Scientist: The target is ferrous iron transport protein A from Aquificota.

Its sequence is: MNLEEVKVGAEVMIQDLIGKEEVLRRVEAMGLRRGRKVEVLQKVGRVILLKLNNSRLAISRDIAKNIFVK

The starting nanobody, numbered sequentially along its chain, is: QVQLVESGGALVQPGGSLRLSCAASGFTVYSNSMRWYRQAPGKEREWVAGIIRYSSIKKYEDSVKGRFTISRDDARNTVYLQMNSLKPEDTAVYYCAKSNGDGLTEDNLYWGQGTQVTVSS

Folding the sequences together gives this model.
């Protein structure tokens, strides 16, 4: 499944990223890369709030569709 | 040693169909997310389609959705790109790719040699 499909409160591991180069470069720059664990904290409109390590970050639902998790 | 060999590129008329193959060795295509890219003359290489490792989940660039289908034959260790309703703007060298390590951007991919697809009347 992709990260946009993950329920609030779930913790998942990034399996892969697939999409346009500019999107993947942006995602990797945020620290969202293969093998990282992320928790979905909140979904507000078109934005998903994530916990990554000890940090929080916000991404769009459209970007989250490029991030595949297990 | 990792090797990717694309084949099946040809000259076709608009509206035609073509199937590209990517024969892989040195790794299994099932355990690696496989991708197709293309590069038209004077343009940057762009992502076209991908298939997620350990799954049948596929993703397509918007301009090829409904026309192109990525698939994987695990027994032959081969990835395909079925291209239907071809247009002149599909003219490019098509490349098969897999990631090298944890990086997933273009700089961190293993690439094949490419196969030329030309769509013209």
């Amino acid at each position: 499944m992709n990260l946009e499909e993950v329920k609030v409160g779930a913790e998942v591991m990034i399996q892969d990223l697939i999409g346009k180069e500019e999107v993947l470069r942006r995602v990797e720059a945020m620290g969202l890369r293969r093998g990282r664990k992320v928790e979905v904290l909140q979904k507000v409109g078109r934005v998903i709030l994530l916990k990554l390590n000890n940090s929080r970050l916000a991404i769009s639902r459209d970007i989250a569709k490029n991030i595949f998790v297990k | 040693q990792v090797q990717l060999v694309e084949s099946g590129g040809a000259l076709v008329q608009p509206g035609g169909s073509l199937r590209l193959s990517c024969a892989a060795s040195g790794f299994t295509v099932y355990s690696n997310s496989m991708r197709w890219y293309r590069q038209a003359p004077g343009k940057e290489r762009e992502w076209v389609a991908g298939i997620i490792r350990y799954s049948s989940i596929k993703k397509y660039e918007d301009s090829v959705k409904g026309r192109f289908t990525i698939s994987r034959d695990d027994a032959r260790n081969t990835v395909y790109l079925q291209m239907n309703s071809l247009k002149p703007e599909d003219t490019a060298v098509y490349y098969c790719a897999k990631s090298n390590g944890d990086g997933l951007t273009e700089d961190n991919l293993y690439w094949g040699q490419g196969t030329q697809v030309t769509v013209s009347s």

Colleague: All structures and outcomes here are computed predictions, and none has been confirmed by experiment.

Scientist: What do G50L and K59R do together in the binder's CDR2?

Colleague: The design ranks far lower, so the starting sequence stays as the baseline. Binder Gly50 grazes target Ile18, and Lys59 rests against target Asn66 and Phe68. The variant has no reliable pose, so its contacts are unknown. Leucine may crowd a tight space, but either mutation could be responsible.

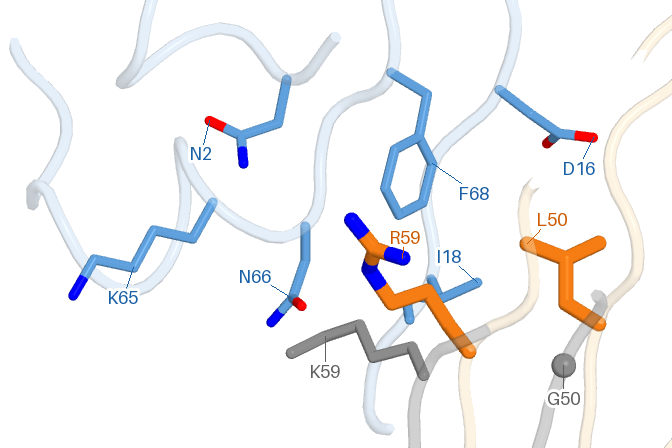
G50L and K59R with target Asp16, Ile18, Asn66 and Phe68, showing old side chains in gray, new ones in orange and target residues in blue. In every panel, a dashed line is a polar contact in that particular model; only those that persist from model to model count as bonds in the text.

Scientist: What about D102G with G103T, in CDR3?

Colleague: That pair ranks higher and becomes the baseline. Position 102 stays at the fringe of target Glu28 and Arg34, while Thr103 packs against Glu28, which glycine hardly reaches. Binder Arg45 gains a salt bridge to target Glu21, Leu104 trades target Asp16 for Leu24, and Ser99 and Gly101 lose hydrogen bonds to target Arg34. Removing a negative charge near Glu28 may help, though this step cannot separate the mutations.

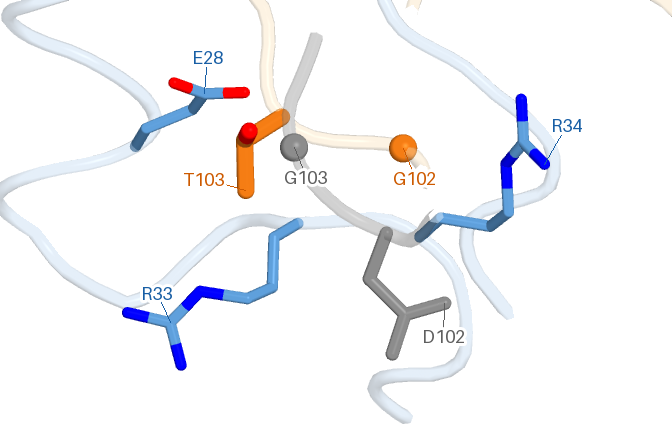
D102G and G103T beside target Glu28, Arg33 and Arg34.

Scientist: How do S33K in CDR1 and L109D in CDR3 fare?

Colleague: Their predicted effect is strongly negative, and neither is kept. In the baseline, Ser33 hydrogen-bonds to target Asp16, and Leu109 only brushes target Glu21. The model cannot place the variant with confidence. Lysine may be too long despite its complementary charge, or the new aspartate may repel Glu21.

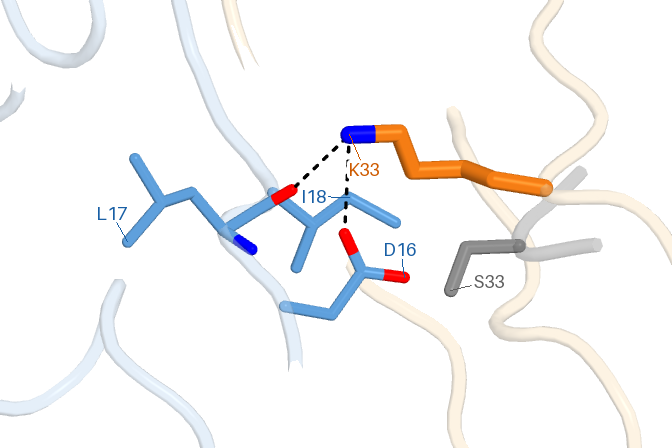
S33K with target Asp16, Leu17 and Ile18.

Scientist: And R53D with K59V, both in CDR2?

Colleague: They rank worse, so the baseline stands. Arg53 forms a salt bridge with target Asp16, hydrogen-bonds to the backbone of target Gln15 and lies against target Arg34. Asp53 gives these up, bonding to the Gln15 side chain and pairing with Arg34, but bringing a negative charge close to Asp16. Val59 keeps target Ile18 and Phe68 but loses Asn66, and binder Arg45 loses its salt bridge. The cost could come from either site.

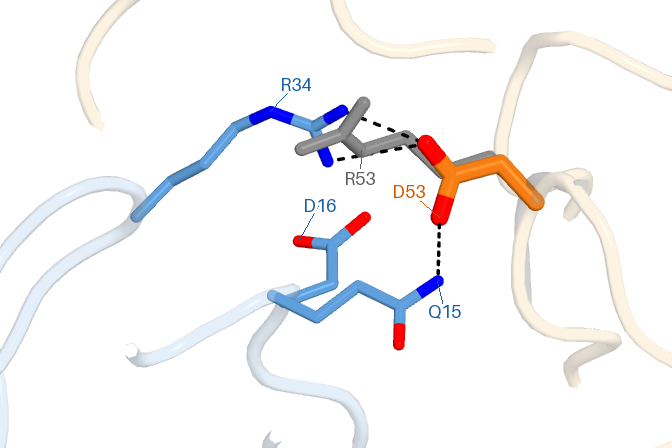
R53D among target Gln15, Asp16 and Arg34.

Scientist: What does E106L do in CDR3?

Colleague: It ranks about the same and is not carried forward. Glu106 makes little contact with target Glu21, whereas leucine packs against it and adds a backbone hydrogen bond. Meanwhile, binder Arg45 loses its bridge to Glu21, and binder Arg35 comes near the similarly charged target Arg34. The gains and losses may cancel.

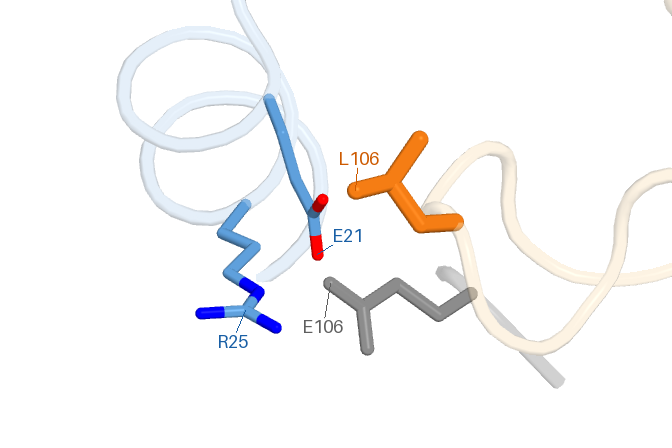
E106L next to target Glu21 and Arg25.

Scientist: What happens with S99P, earlier in that loop?

Colleague: It is computed to be unfavorable, so serine stays. Ser99 lightly touches target Arg34, and proline has no consistent target contact. Binder Leu104 and Thr105 gain packing, but the salt bridges from Arg35 to target Asp16 and from Arg45 to target Glu21 disappear, as does the bond from Arg53's backbone to target Gln15. Proline restricts the backbone, so it plausibly shifts how the binder sits.

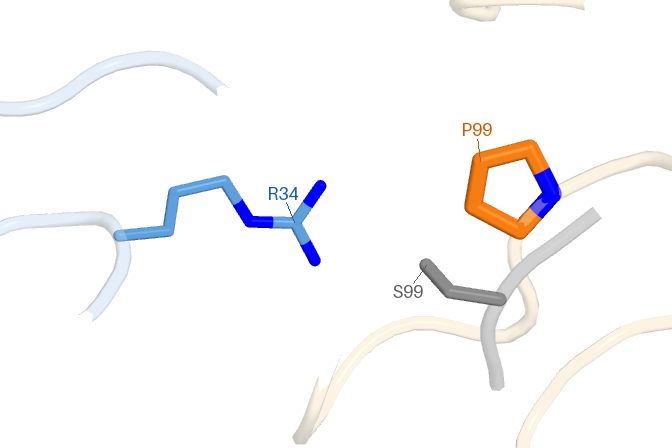
S99P shown with target Arg34.

Scientist: How does I52M in CDR2 compare?

Colleague: By the model, it is less likely to bind, and it is dropped. Ile52 packs against target Gln15, Ile18 and Phe68; methionine keeps these and adds Asp16. Some packing appears elsewhere too, but Arg53's backbone loses its bond to Gln15, and binder Leu104 leaves target Leu24. The longer side chain may push its neighbors out of position.

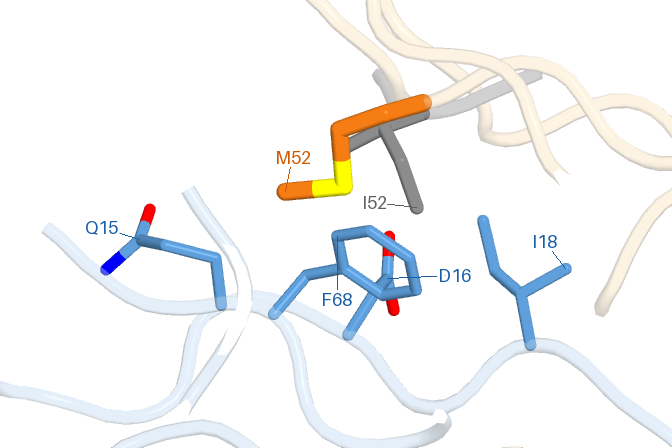
I52M with target Gln15, Asp16, Ile18 and Phe68.

Scientist: And R53S on its own?

Colleague: That ranks lower, and arginine is retained. Serine hydrogen-bonds to target Gln15 and Asp16, but lacks arginine's bond to the Gln15 backbone, its salt bridge with Asp16 and its packing against target Arg34. Binder Arg45 also loses its bridge, while packing shifts in CDR1 and CDR3. A short polar group apparently cannot replace arginine's reach, even though it removes a positive charge near Arg34.

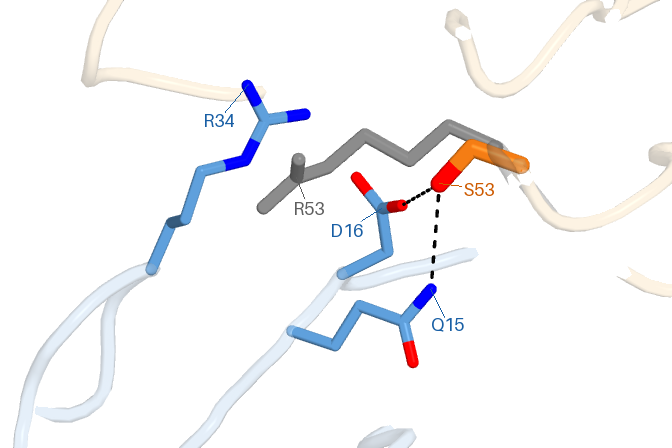
R53S beside target Gln15, Asp16 and Arg34.

Scientist: What about S33A combined with R53Q?

Colleague: The predicted effect is negative, leaving the baseline unchanged. Ala33 touches target Asp16 but has no hydroxyl to supply serine's hydrogen bond. Gln53 packs against target Gln15 and hydrogen-bonds to Asp16, without arginine's salt bridge or its bonds to Gln15. Both mutations remove polar contacts from the same target strand, so both may contribute.

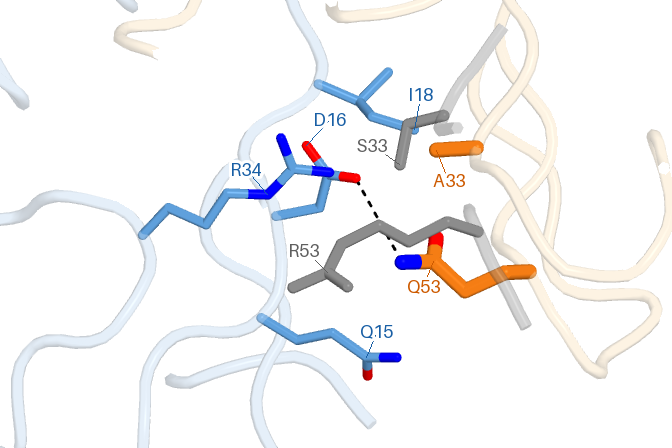
S33A and R53Q with target Gln15, Asp16, Ile18 and Arg34.

Scientist: How does I57E in CDR2 fare?

Colleague: It ranks better and joins the baseline. Ile57 rests on target Phe68. Glutamate preserves that contact and also reaches target Met1, packing against it and hydrogen-bonding to its backbone. Its carbon stem seems to serve for packing while its tip adds a polar contact, apparently outweighing the nearby negative charge of target Glu5.

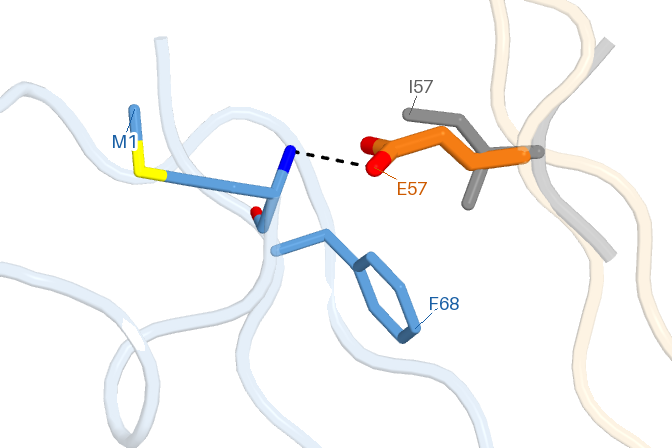
I57E alongside target Met1 and Phe68.

Scientist: What does R53A do?

Colleague: The design ranks worse, so the mutation is set aside. Alanine still bonds to target Gln15 through its own backbone, but loses arginine's bond to the Gln15 backbone and its packing against target Arg34. Binder Ile52 also loses contact with Gln15. Aspartate, serine, glutamine and alanine all lack that bond to the target backbone, which suggests it matters.

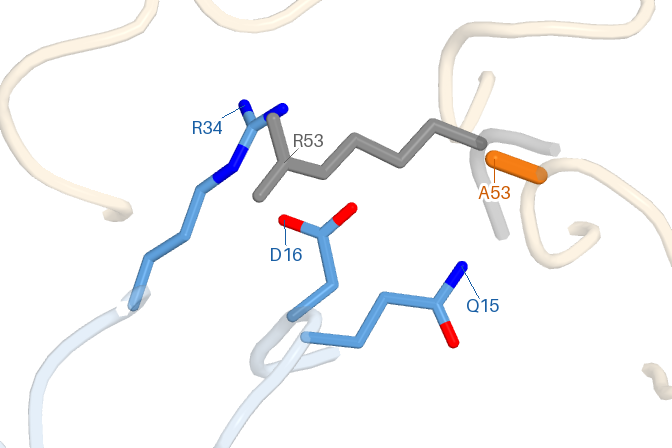
R53A near target Gln15, Asp16 and Arg34.

Scientist: And K59N in CDR2 with T105D in CDR3?

Colleague: The predicted effect is about neutral, and neither is adopted. Asn59 keeps lysine's packing against target Ile18 and Phe68, and forms hydrogen bonds to target Asn66 and the Ile18 backbone. Thr105 only skims target Glu28, and aspartate puts a like charge beside it. A gain at one site may offset a penalty at the other, or both may matter little.

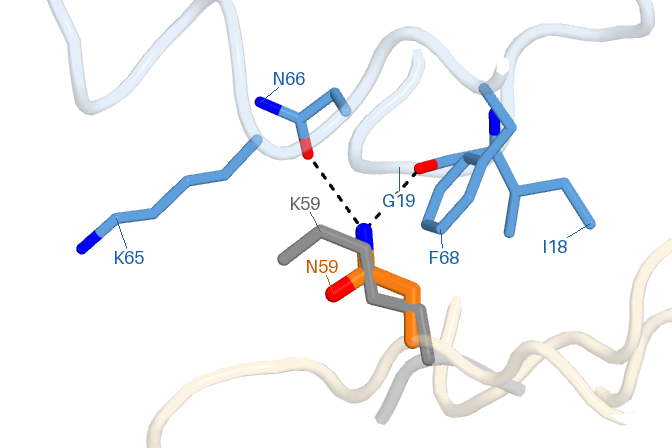
K59N with target Ile18, Gly19, Lys65, Asn66 and Phe68.

Scientist: What comes of I52V in CDR2 plus L104V in CDR3?

Colleague: The pair is computed to be favorable, and both enter the baseline. Val52 holds on to target Gln15 and Phe68 but releases Ile18. Val104 keeps its packing against target Leu24 and its backbone hydrogen bond to target Glu28, while losing packing against Leu17 and Glu28. These losses do not explain the gain. Smaller hydrophobic side chains may fit more easily, but neither mutation is tested alone.

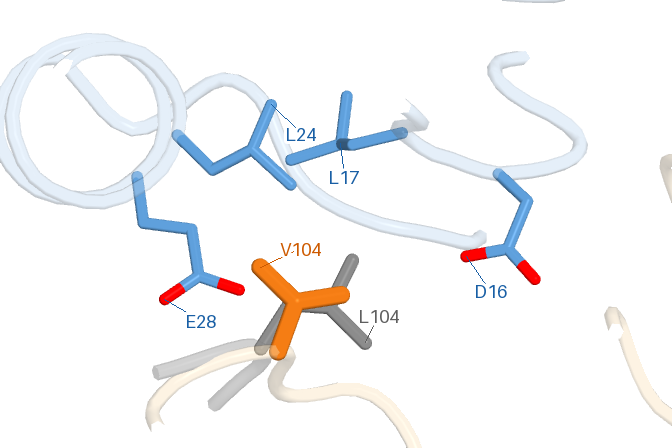
L104V among target Asp16, Leu17, Leu24 and Glu28.

Scientist: What about T103G, which restores the starting residue?

Colleague: By the model, this design is more likely to bind, and it becomes the baseline. Thr103 by now hardly meets target Glu28, and glycine only brushes Glu28 and Arg34. The changes lie mostly next door: binder Val104 gains target Arg34, Thr105 gains target Glu21, and Glu106's backbone bonds to Glu21. Binder Tyr37 and Arg53 lose packing against Glu21 and Arg34, respectively. Glycine's flexibility may let CDR3 settle against the target. This also hints that D102G drives the earlier paired gain, although the surrounding sequence now differs.

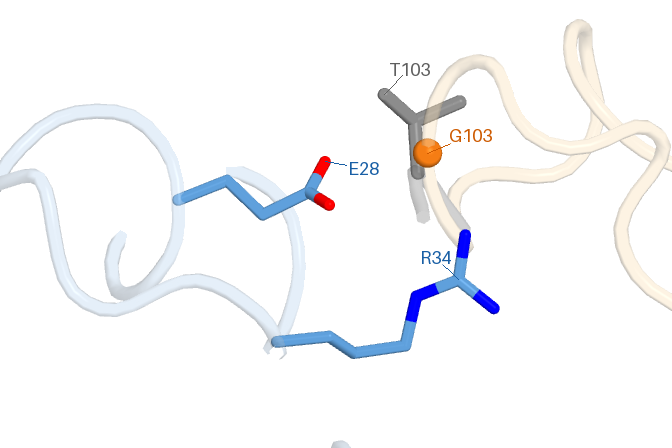
T103G with target Glu28 and Arg34.

Scientist: How do S99E and T105Y compare, both in CDR3?

Colleague: They rank lower and are not kept. Glu99 replaces serine's hydrogen bond to target Arg34 with a salt bridge, but sits near target Asp16, which loses its bridge to binder Arg35. Tyr105 keeps target Glu21 and Arg25 and bonds to Glu28, but gives up threonine's contact with Leu24. Binder Val104 and Glu106 also lose their newly gained contacts. The larger residues seem to disturb more than they add.

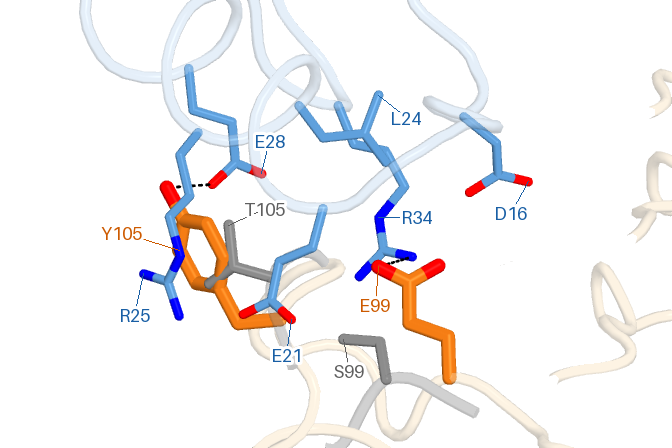
S99E and T105Y with target Asp16, Glu21, Leu24, Arg25, Glu28 and Arg34.

Scientist: What happens with S33Y and T105E?

Colleague: The variant ranks far worse, and the baseline holds. Ser33 fits against target Asp16 and hydrogen-bonds to it, while Thr105 lies on target Glu21, Leu24 and Arg25. No dependable pose emerges for the variant. Tyrosine may be too bulky, as lysine may be at the same position, and glutamate may repel target Glu21 and Glu28. This step cannot tell those explanations apart.

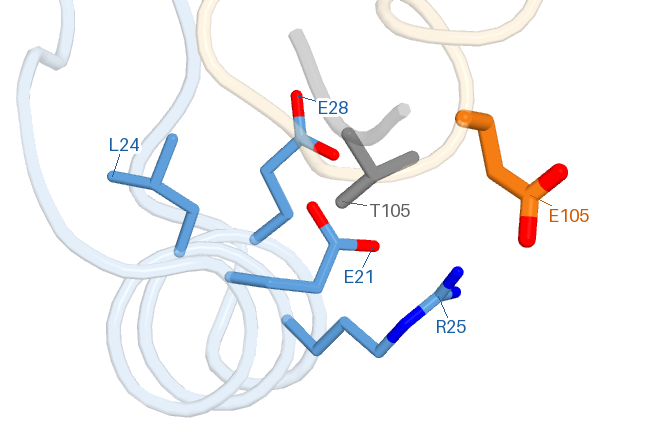
T105E laid onto the baseline's pose, with target Glu21, Leu24, Arg25 and Glu28.

Scientist: And K58T in CDR2?

Colleague: The ranking is essentially unchanged, so lysine stays. Both residues make only glancing contact with target Phe68, which suggests that this side chain contributes little to the interface.

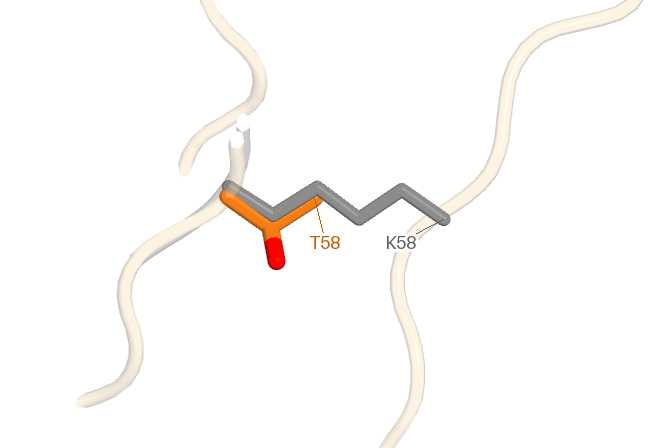
K58T, with no target residue close enough to be drawn.

Scientist: Which design ranks highest overall?

Colleague: The one carrying I52V, I57E, D102G and L104V, with position 103 back to glycine. It ranks far higher than the start, and its interface is predicted with confidence.

Its sequence is: QVQLVESGGALVQPGGSLRLSCAASGFTVYSNSMRWYRQAPGKEREWVAGIVRYSSEKKYEDSVKGRFTISRDDARNTVYLQMNSLKPEDTAVYYCAKSNGGGVTEDNLYWGQGTQVTVSS

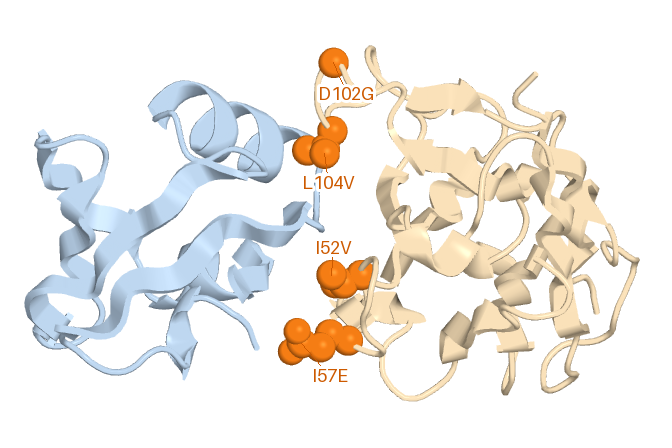
The whole final complex, with the target in pale blue, the binder in pale orange and side chains that differ from the start as orange spheres.

Scientist: What does this target want from a binder?

Colleague: The predictions favor a polar network along the target strand from Gln15 to Leu17. On the binder, a small Ser33 hydrogen-bonds to target Asp16, Arg35 forms a salt bridge with Asp16 and bonds to the Leu17 backbone, and the long Arg53 bonds to the Gln15 backbone. Nearby, binder Ser99 offers a hydrogen bond to target Arg34.

Around target Phe68, they favor a compact hydrophobic residue at binder position 52, with Glu57 and Lys59 supplying side chains that pack yet end in polar groups. In the framework, the aromatic Trp47 covers target Ile18 through Lys20, and Glu61 pairs with Lys20, though no mutation probes either.

Along the target helix from Glu21 to Glu28, they favor a CDR3 with glycines at 102 and 103, followed by the modestly sized Val104 and Thr105. The backbones of binder Val104 and Glu106 bond to target Glu28 and Glu21, and the acidic Asp107 pairs with target Arg25.

The predictions argue against replacing binder Arg53, putting methionine at 52 or putting proline at 99. Large residues at 33 and 50 also look risky, though that evidence comes only from paired mutations. An added contact or salt bridge appears to be worth little when it displaces the existing bonds to target Gln15 and Asp16.